A nanobody against an archaeal Rieske domain

The starting design is a nanobody that sets all three of its binding loops, CDR1 to CDR3, against a largely acidic stretch of a Rieske domain-containing protein from Thermoplasmatales archaeon E-plasma. All structures and outcomes here are computed predictions, untested by experiment. Residues are numbered sequentially along each chain, not by an antibody scheme.

Target: MTDEDLTVAHWEGKYFAYESKCPHRKGPIFMGRLKPGACITCPSHKITFSLETGEIIHNPIPDSMKDYHDSDNLRIFTVLENKDEITVNY

Starting nanobody: DVQLVESGGGLVQPGGSLRLSCAASESISEYILLAWYRQGPGEQRELVAVIGYGGYTKYADSVKGRFTISRDNAKNMVYLLMSNLRPEDTAVYYCNRRIGGPWGQGTQVTVSS

The site centers on the target's loop from Asp70 to Asn73. In the binder's CDR1, Leu33 lies against this loop and Glu30 forms a salt bridge with target Arg75. In CDR2, Tyr53, Gly54 and Tyr56 make backbone hydrogen bonds to the loop, and Lys58 pairs with target Asp70, as does Arg98 of CDR3. Each step edits the binder, starting from the best design so far, called the template.

The first step, Tyr53→Asp with Lys58→Trp, is likely very detrimental to binding relative to the template. The variant has no reliably modelled position on the target. Tryptophan cannot replace the lysine's salt bridge to target Asp70, and aspartate lacks the ring that rested against target Arg75. Either loss could matter.

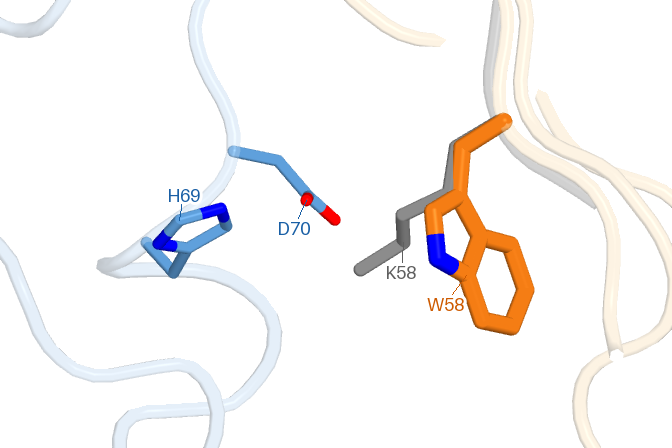
Lys58→Trp laid onto the template's pose near target His69 and Asp70, with the old side chain gray, the new one orange and target residues blue. These views use one predicted model apiece and draw its polar contacts as dashes; only those that persist from model to model count as bonds in the text.

With Tyr53→Phe and Gly55→Glu, the binder should bind far less avidly than the template. Its placement becomes uncertain. Phenylalanine keeps the ring, so suspicion falls on the glutamate, which puts bulk and negative charge where glycine just grazed target Asp72 and Asn73.

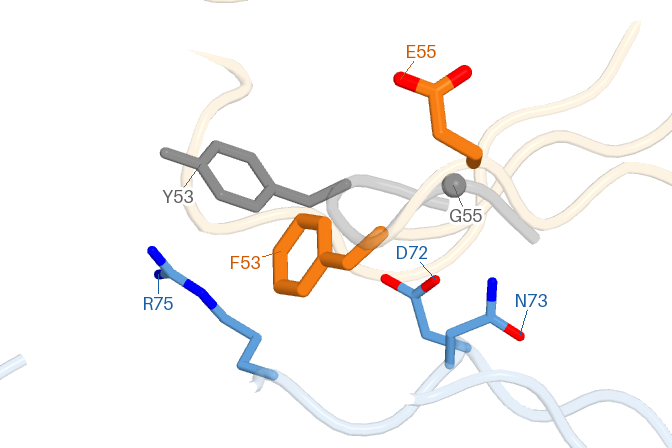
Tyr53→Phe and Gly55→Glu laid onto the template's pose beside target Asp72, Asn73 and Arg75.

Tyr53→Glu with Tyr56→Trp presumably makes the binder much inferior to the template. No dependable complex emerges. Tyr56 fitted against the target's Ile56 and Asp70 to Asp72, hydrogen bonding to Asp70, and a larger ring without the hydroxyl may not reproduce that fit.

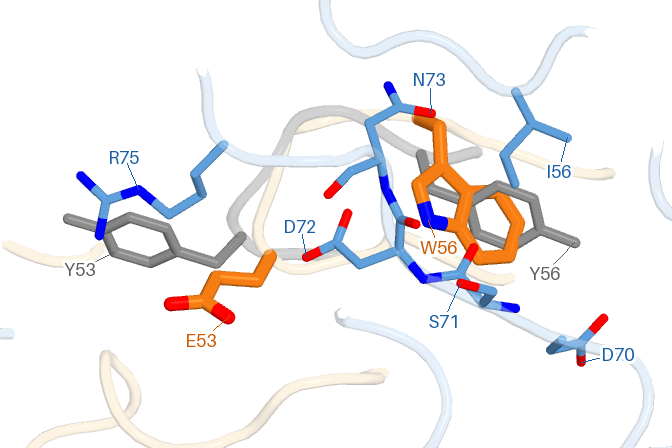
Tyr56→Trp and Tyr53→Glu laid onto the template's pose near target Ile56, Asp70, Asp72 and Arg75.

There is reason to expect that Ile32→Arg with Ile99→Asn makes binding much stronger. Ile32, in CDR1, had no consistent contact. Arginine forms salt bridges with target Glu19 and Asp72, leans against Pro23 and Asp72, and hydrogen bonds to the backbone of Asn73. Asn99, in CDR3, stays marginal, skimming target Arg25 and Asp67. The binder gives up its Glu30 salt bridge and the backbone hydrogen bond from Tyr56 to target Asp72. A long cation between acidic groups is the plausible source of the gain, though the edits are not separated. Both enter the template.

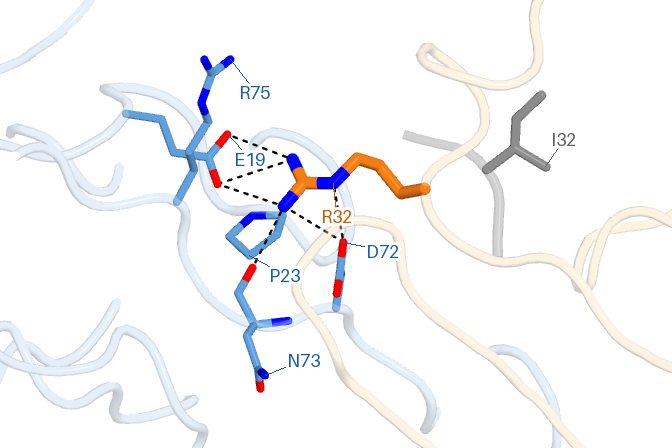
Ile32→Arg among target Glu19, Pro23, Asp72, Asn73 and Arg75.

Leu33→His with Gly55→His is predicted to weaken binding greatly. The model cannot settle on an arrangement. Leu33 lay against target Asp70, Ser71 and Asp72, where a rigid polar ring may fit poorly, and the other histidine adds bulk at a glycine close to the same loop.

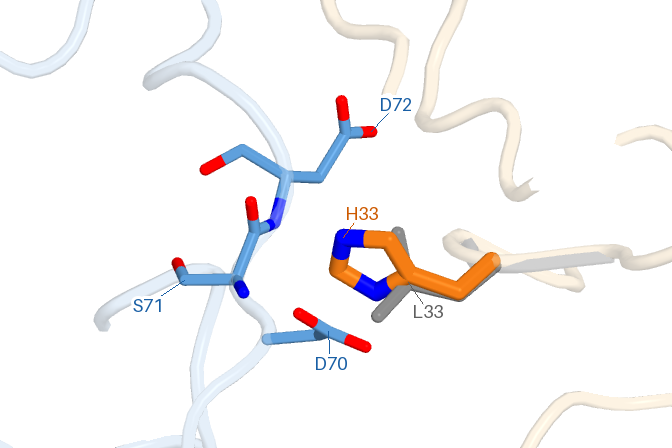
Leu33→His laid onto the template's pose against target Asp70, Ser71 and Asp72.

Tyr53→Glu with Gly54→Ser is likely beneficial for binding relative to the template. Both positions keep their backbone hydrogen bonds. Glu53 trades the tyrosine's contact with target Met1 for a salt bridge to Arg75, and Ser54 adds contact with target Asn73. This apparently outweighs binder Arg32 now lying near the like-charged Arg75, and Tyr56 losing its packing against target Asp70. The template takes both edits. That Glu53 is acceptable here points to Trp56 as the earlier liability, although the background differs.

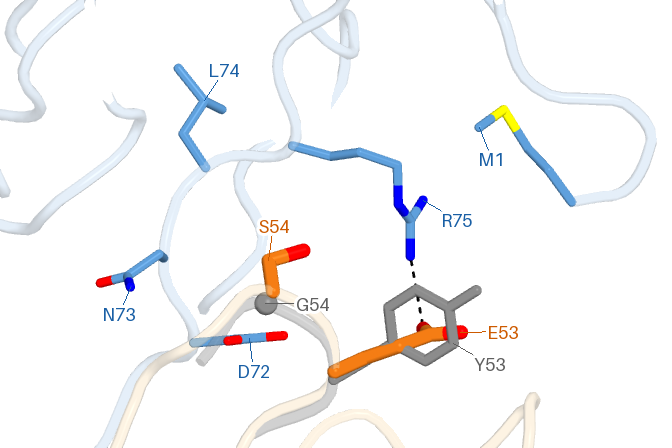
Gly54→Ser and Tyr53→Glu near target Met1, Asp72, Asn73 and Arg75.

The binder with Gly55→Ser and Tyr56→Ser should bind much less avidly than the template. It cannot be placed with confidence. Serine at 56 keeps a hydroxyl, but probably cannot reach target Asp70 or cover the target's Ile56 as tyrosine did. Losing the flexibility of Gly55 may add to the cost.

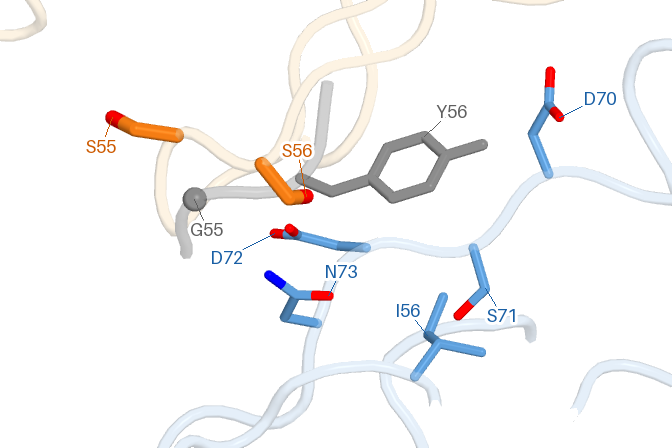
Tyr56→Ser and Gly55→Ser laid onto the template's pose near target Ile56 and Asp70 to Asn73.

Gly52→Thr with Ser54→Met presumably leaves the binder far inferior to the template. The predicted complex is unreliable. Gly52 lightly brushed target Asp72, so a branched side chain there could displace the neighboring backbone hydrogen bonds, including those of position 54. The methionine's share is unknown.

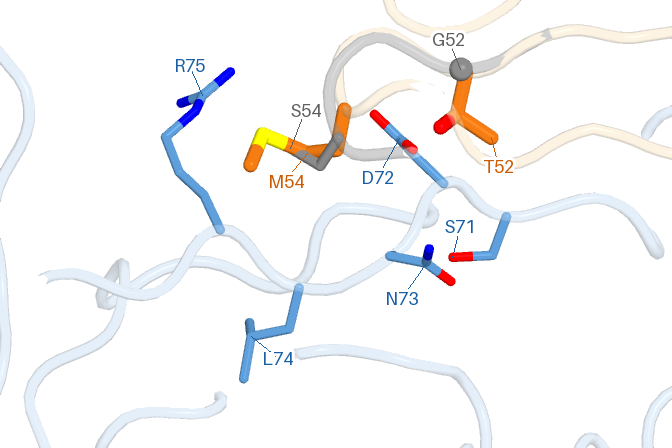
Ser54→Met and Gly52→Thr laid onto the template's pose along target Ser71 to Arg75.

There is reason to expect that Gly52→Glu with Ser54→Asp makes binding much weaker. No clear binding mode is found. Both edits put carboxylates next to target Asp72, making charge repulsion a reasonable explanation, perhaps with crowding at 52.

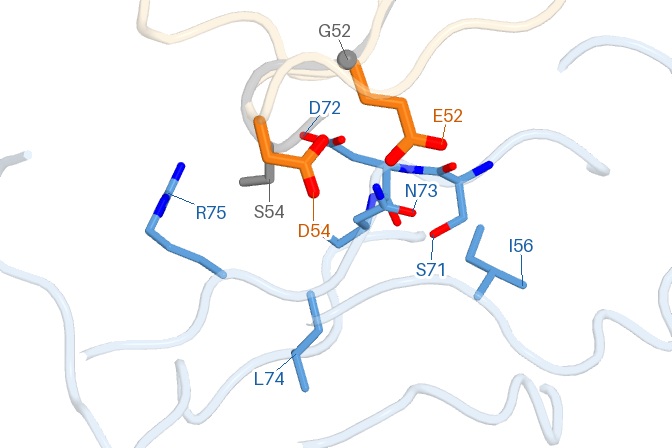
Ser54→Asp and Gly52→Glu laid onto the template's pose near target Ile56 and Ser71 to Arg75.

Leu33→Tyr with Arg98→Lys sharply weakens predicted binding. The binder's position is left in doubt. Tyrosine may be too large for the leucine's place against the target loop. Lysine keeps the charge but lacks the flat guanidinium of Arg98, a residue that lay along target Asp67 and paired with Asp70.

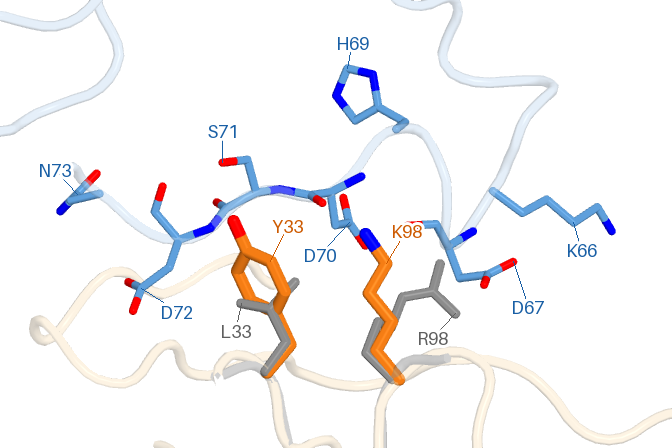
Leu33→Tyr and Arg98→Lys laid onto the template's pose near target Asp67 and Asp70 to Asp72.

Arg32→Gly with Ser54→Gln is likely highly detrimental relative to the template. The binder adopts a different pose, with Gly32 making a backbone-to-backbone hydrogen bond to target Pro36 and Gln54 touching target His58. The arginine's salt bridges to Glu19 and Asp72 are gone, which suggests that they help hold this template in place.

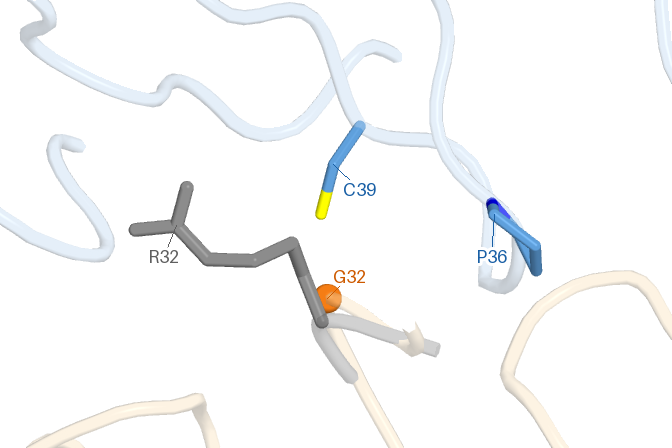
Arg32→Gly near target Pro36 and Cys39, with the old binder laid onto the new pose.

With Ser54→Lys and Tyr56→Arg, the binder should bind far less avidly than the template. No trustworthy docking results. Although the site is acidic, Lys54 would sit near target Arg75, and Arg56 gives up the ring that met the target's Ile56. Positive charge seems to help only where it is well placed.

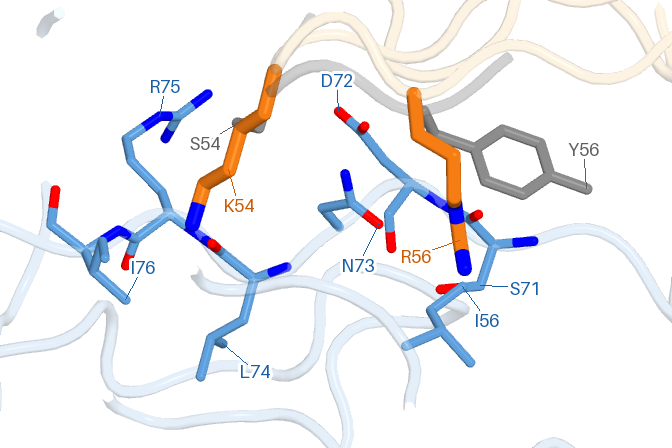
Tyr56→Arg and Ser54→Lys laid onto the template's pose near target Ile56, Asp72 and Arg75.

Ser54→Tyr with Asn99→Leu presumably makes the binder superior to the template. Tyr54 keeps the backbone hydrogen bonds to target Asp72 and Asn73, and in place of serine's packing against Asn73 it lies against Asp72 and Arg75 and hydrogen bonds to the latter. Glu53 loses its salt bridge, but binder Arg32 is no longer close to Arg75, and Tyr56 regains its packing against target Asp70. Leu99 is as peripheral as asparagine was, so the tyrosine is the likelier contributor. Both edits are carried forward.

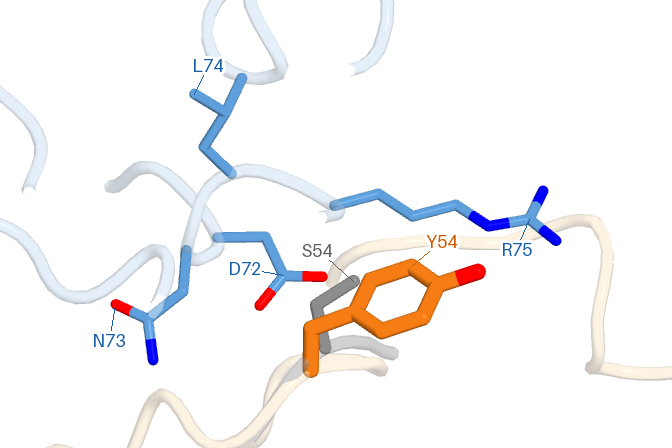
Ser54→Tyr beside target Asp72, Asn73, Leu74 and Arg75.

There is reason to expect that Arg32→His with Tyr54→Lys makes binding far weaker. The complex is poorly defined. Histidine, shorter and mostly neutral, is unlikely to bridge target Glu19 and Asp72, while lysine replaces the ring against target Arg75 with a like charge.

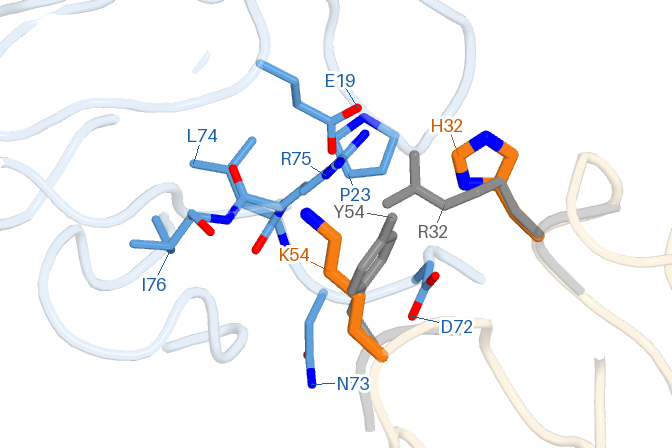
Arg32→His and Tyr54→Lys laid onto the template's pose near target Glu19, Asp72 and Arg75.

Gly55→Leu with Tyr56→Asn greatly weakens computed binding. The model offers no firm placement. Asparagine can hydrogen bond but lacks the tyrosine's broad surface against the target's Ile56 and Asp70 to Asp72, and leucine may crowd position 55.

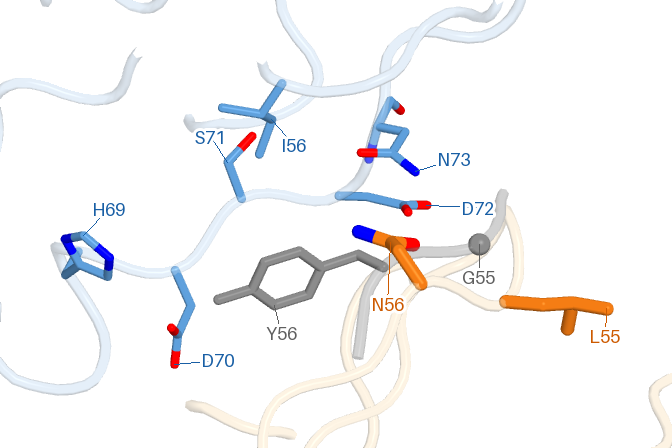
Tyr56→Asn and Gly55→Leu laid onto the template's pose near target Ile56 and His69 to Asn73.

Arg32→Ser with Glu53→Phe is likely very detrimental relative to the template. Ser32 hydrogen bonds to target Asp72, Phe53 keeps the backbone bond to that residue, and Tyr54 gains contact with target Asn73. With so much preserved, the arginine's missing salt bridges and its lost bond to the Asn73 backbone are the probable cost.

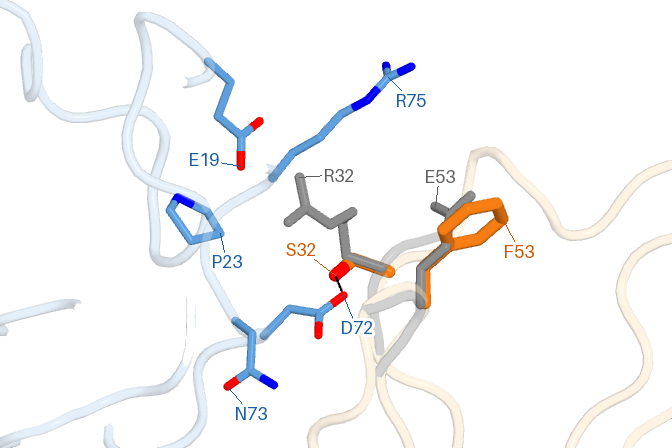
Arg32→Ser and Glu53→Phe near target Glu19, Asp72, Asn73 and Arg75.

The binder with Arg32→Thr and Tyr54→Gly should bind much less avidly than the template. Where it sits is uncertain. Threonine cannot form salt bridges with target Glu19 and Asp72, and glycine has nothing to lay against Arg75. Since an earlier template accommodated Gly54, the arginine may be the greater loss.

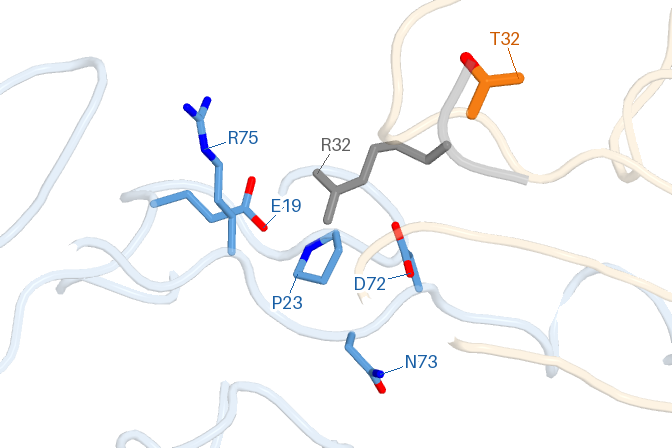
Arg32→Thr laid onto the template's pose near target Glu19, Asp72 and Asn73.

Arg32→Phe with Tyr56→Ile presumably makes the binder far inferior to the template. No convincing complex forms in the model. Both replacements offer nonpolar surface, but phenylalanine cannot pair with target Glu19 or Asp72, and isoleucine has no hydroxyl for target Asp70.

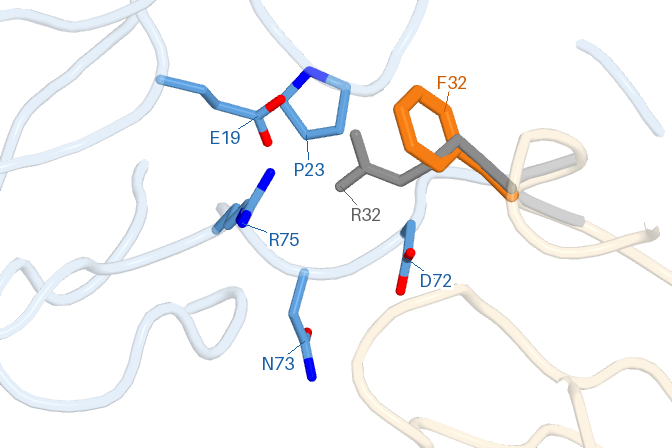
Arg32→Phe laid onto the template's pose near target Glu19, Pro23 and Asp72.

The best design overall carries Ile32→Arg, Tyr53→Glu, Gly54→Tyr and Ile99→Leu. It is predicted to bind far better than the start, through a confidently modelled interface.

Final nanobody: DVQLVESGGGLVQPGGSLRLSCAASESISEYRLLAWYRQGPGEQRELVAVIGEYGYTKYADSVKGRFTISRDNAKNMVYLLMSNLRPEDTAVYYCNRRLGGPWGQGTQVTVSS

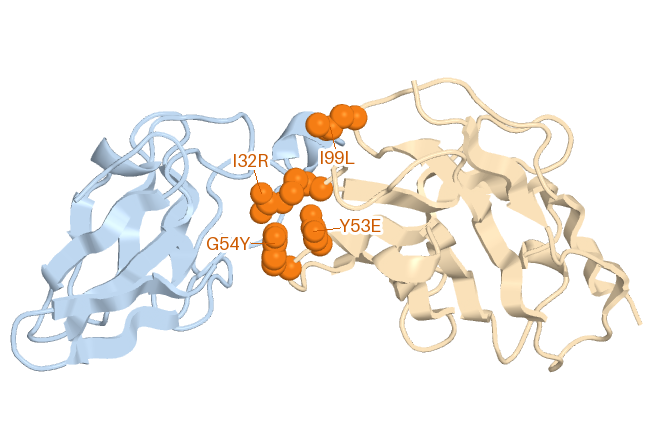
The whole final complex, with the target pale blue, the binder pale orange and side chains that differ from the start as orange spheres.

The predictions favor a binder that surrounds the target's Asp70 to Asn73 loop with well-placed positive charges and rings able to hydrogen bond. They favor arginine at binder position 32 for target Glu19 and Asp72, with Lys58 and Arg98 for target Asp70. They favor tyrosine at 54 against target Arg75, tyrosine at 56 between the target's Ile56 and Asp70, and leucine at 33 against the loop. Position 53 holds its backbone bond with several side chains, and position 99 contributes little contact.

The predictions disfavor replacing Arg32 or Tyr56, putting a ring at 33, adding side chains at Gly52 or Gly55, and placing a charge at 54. Because every edit came paired with another, these preferences are inferences, firmest where different replacements at one position repeatedly fare alike.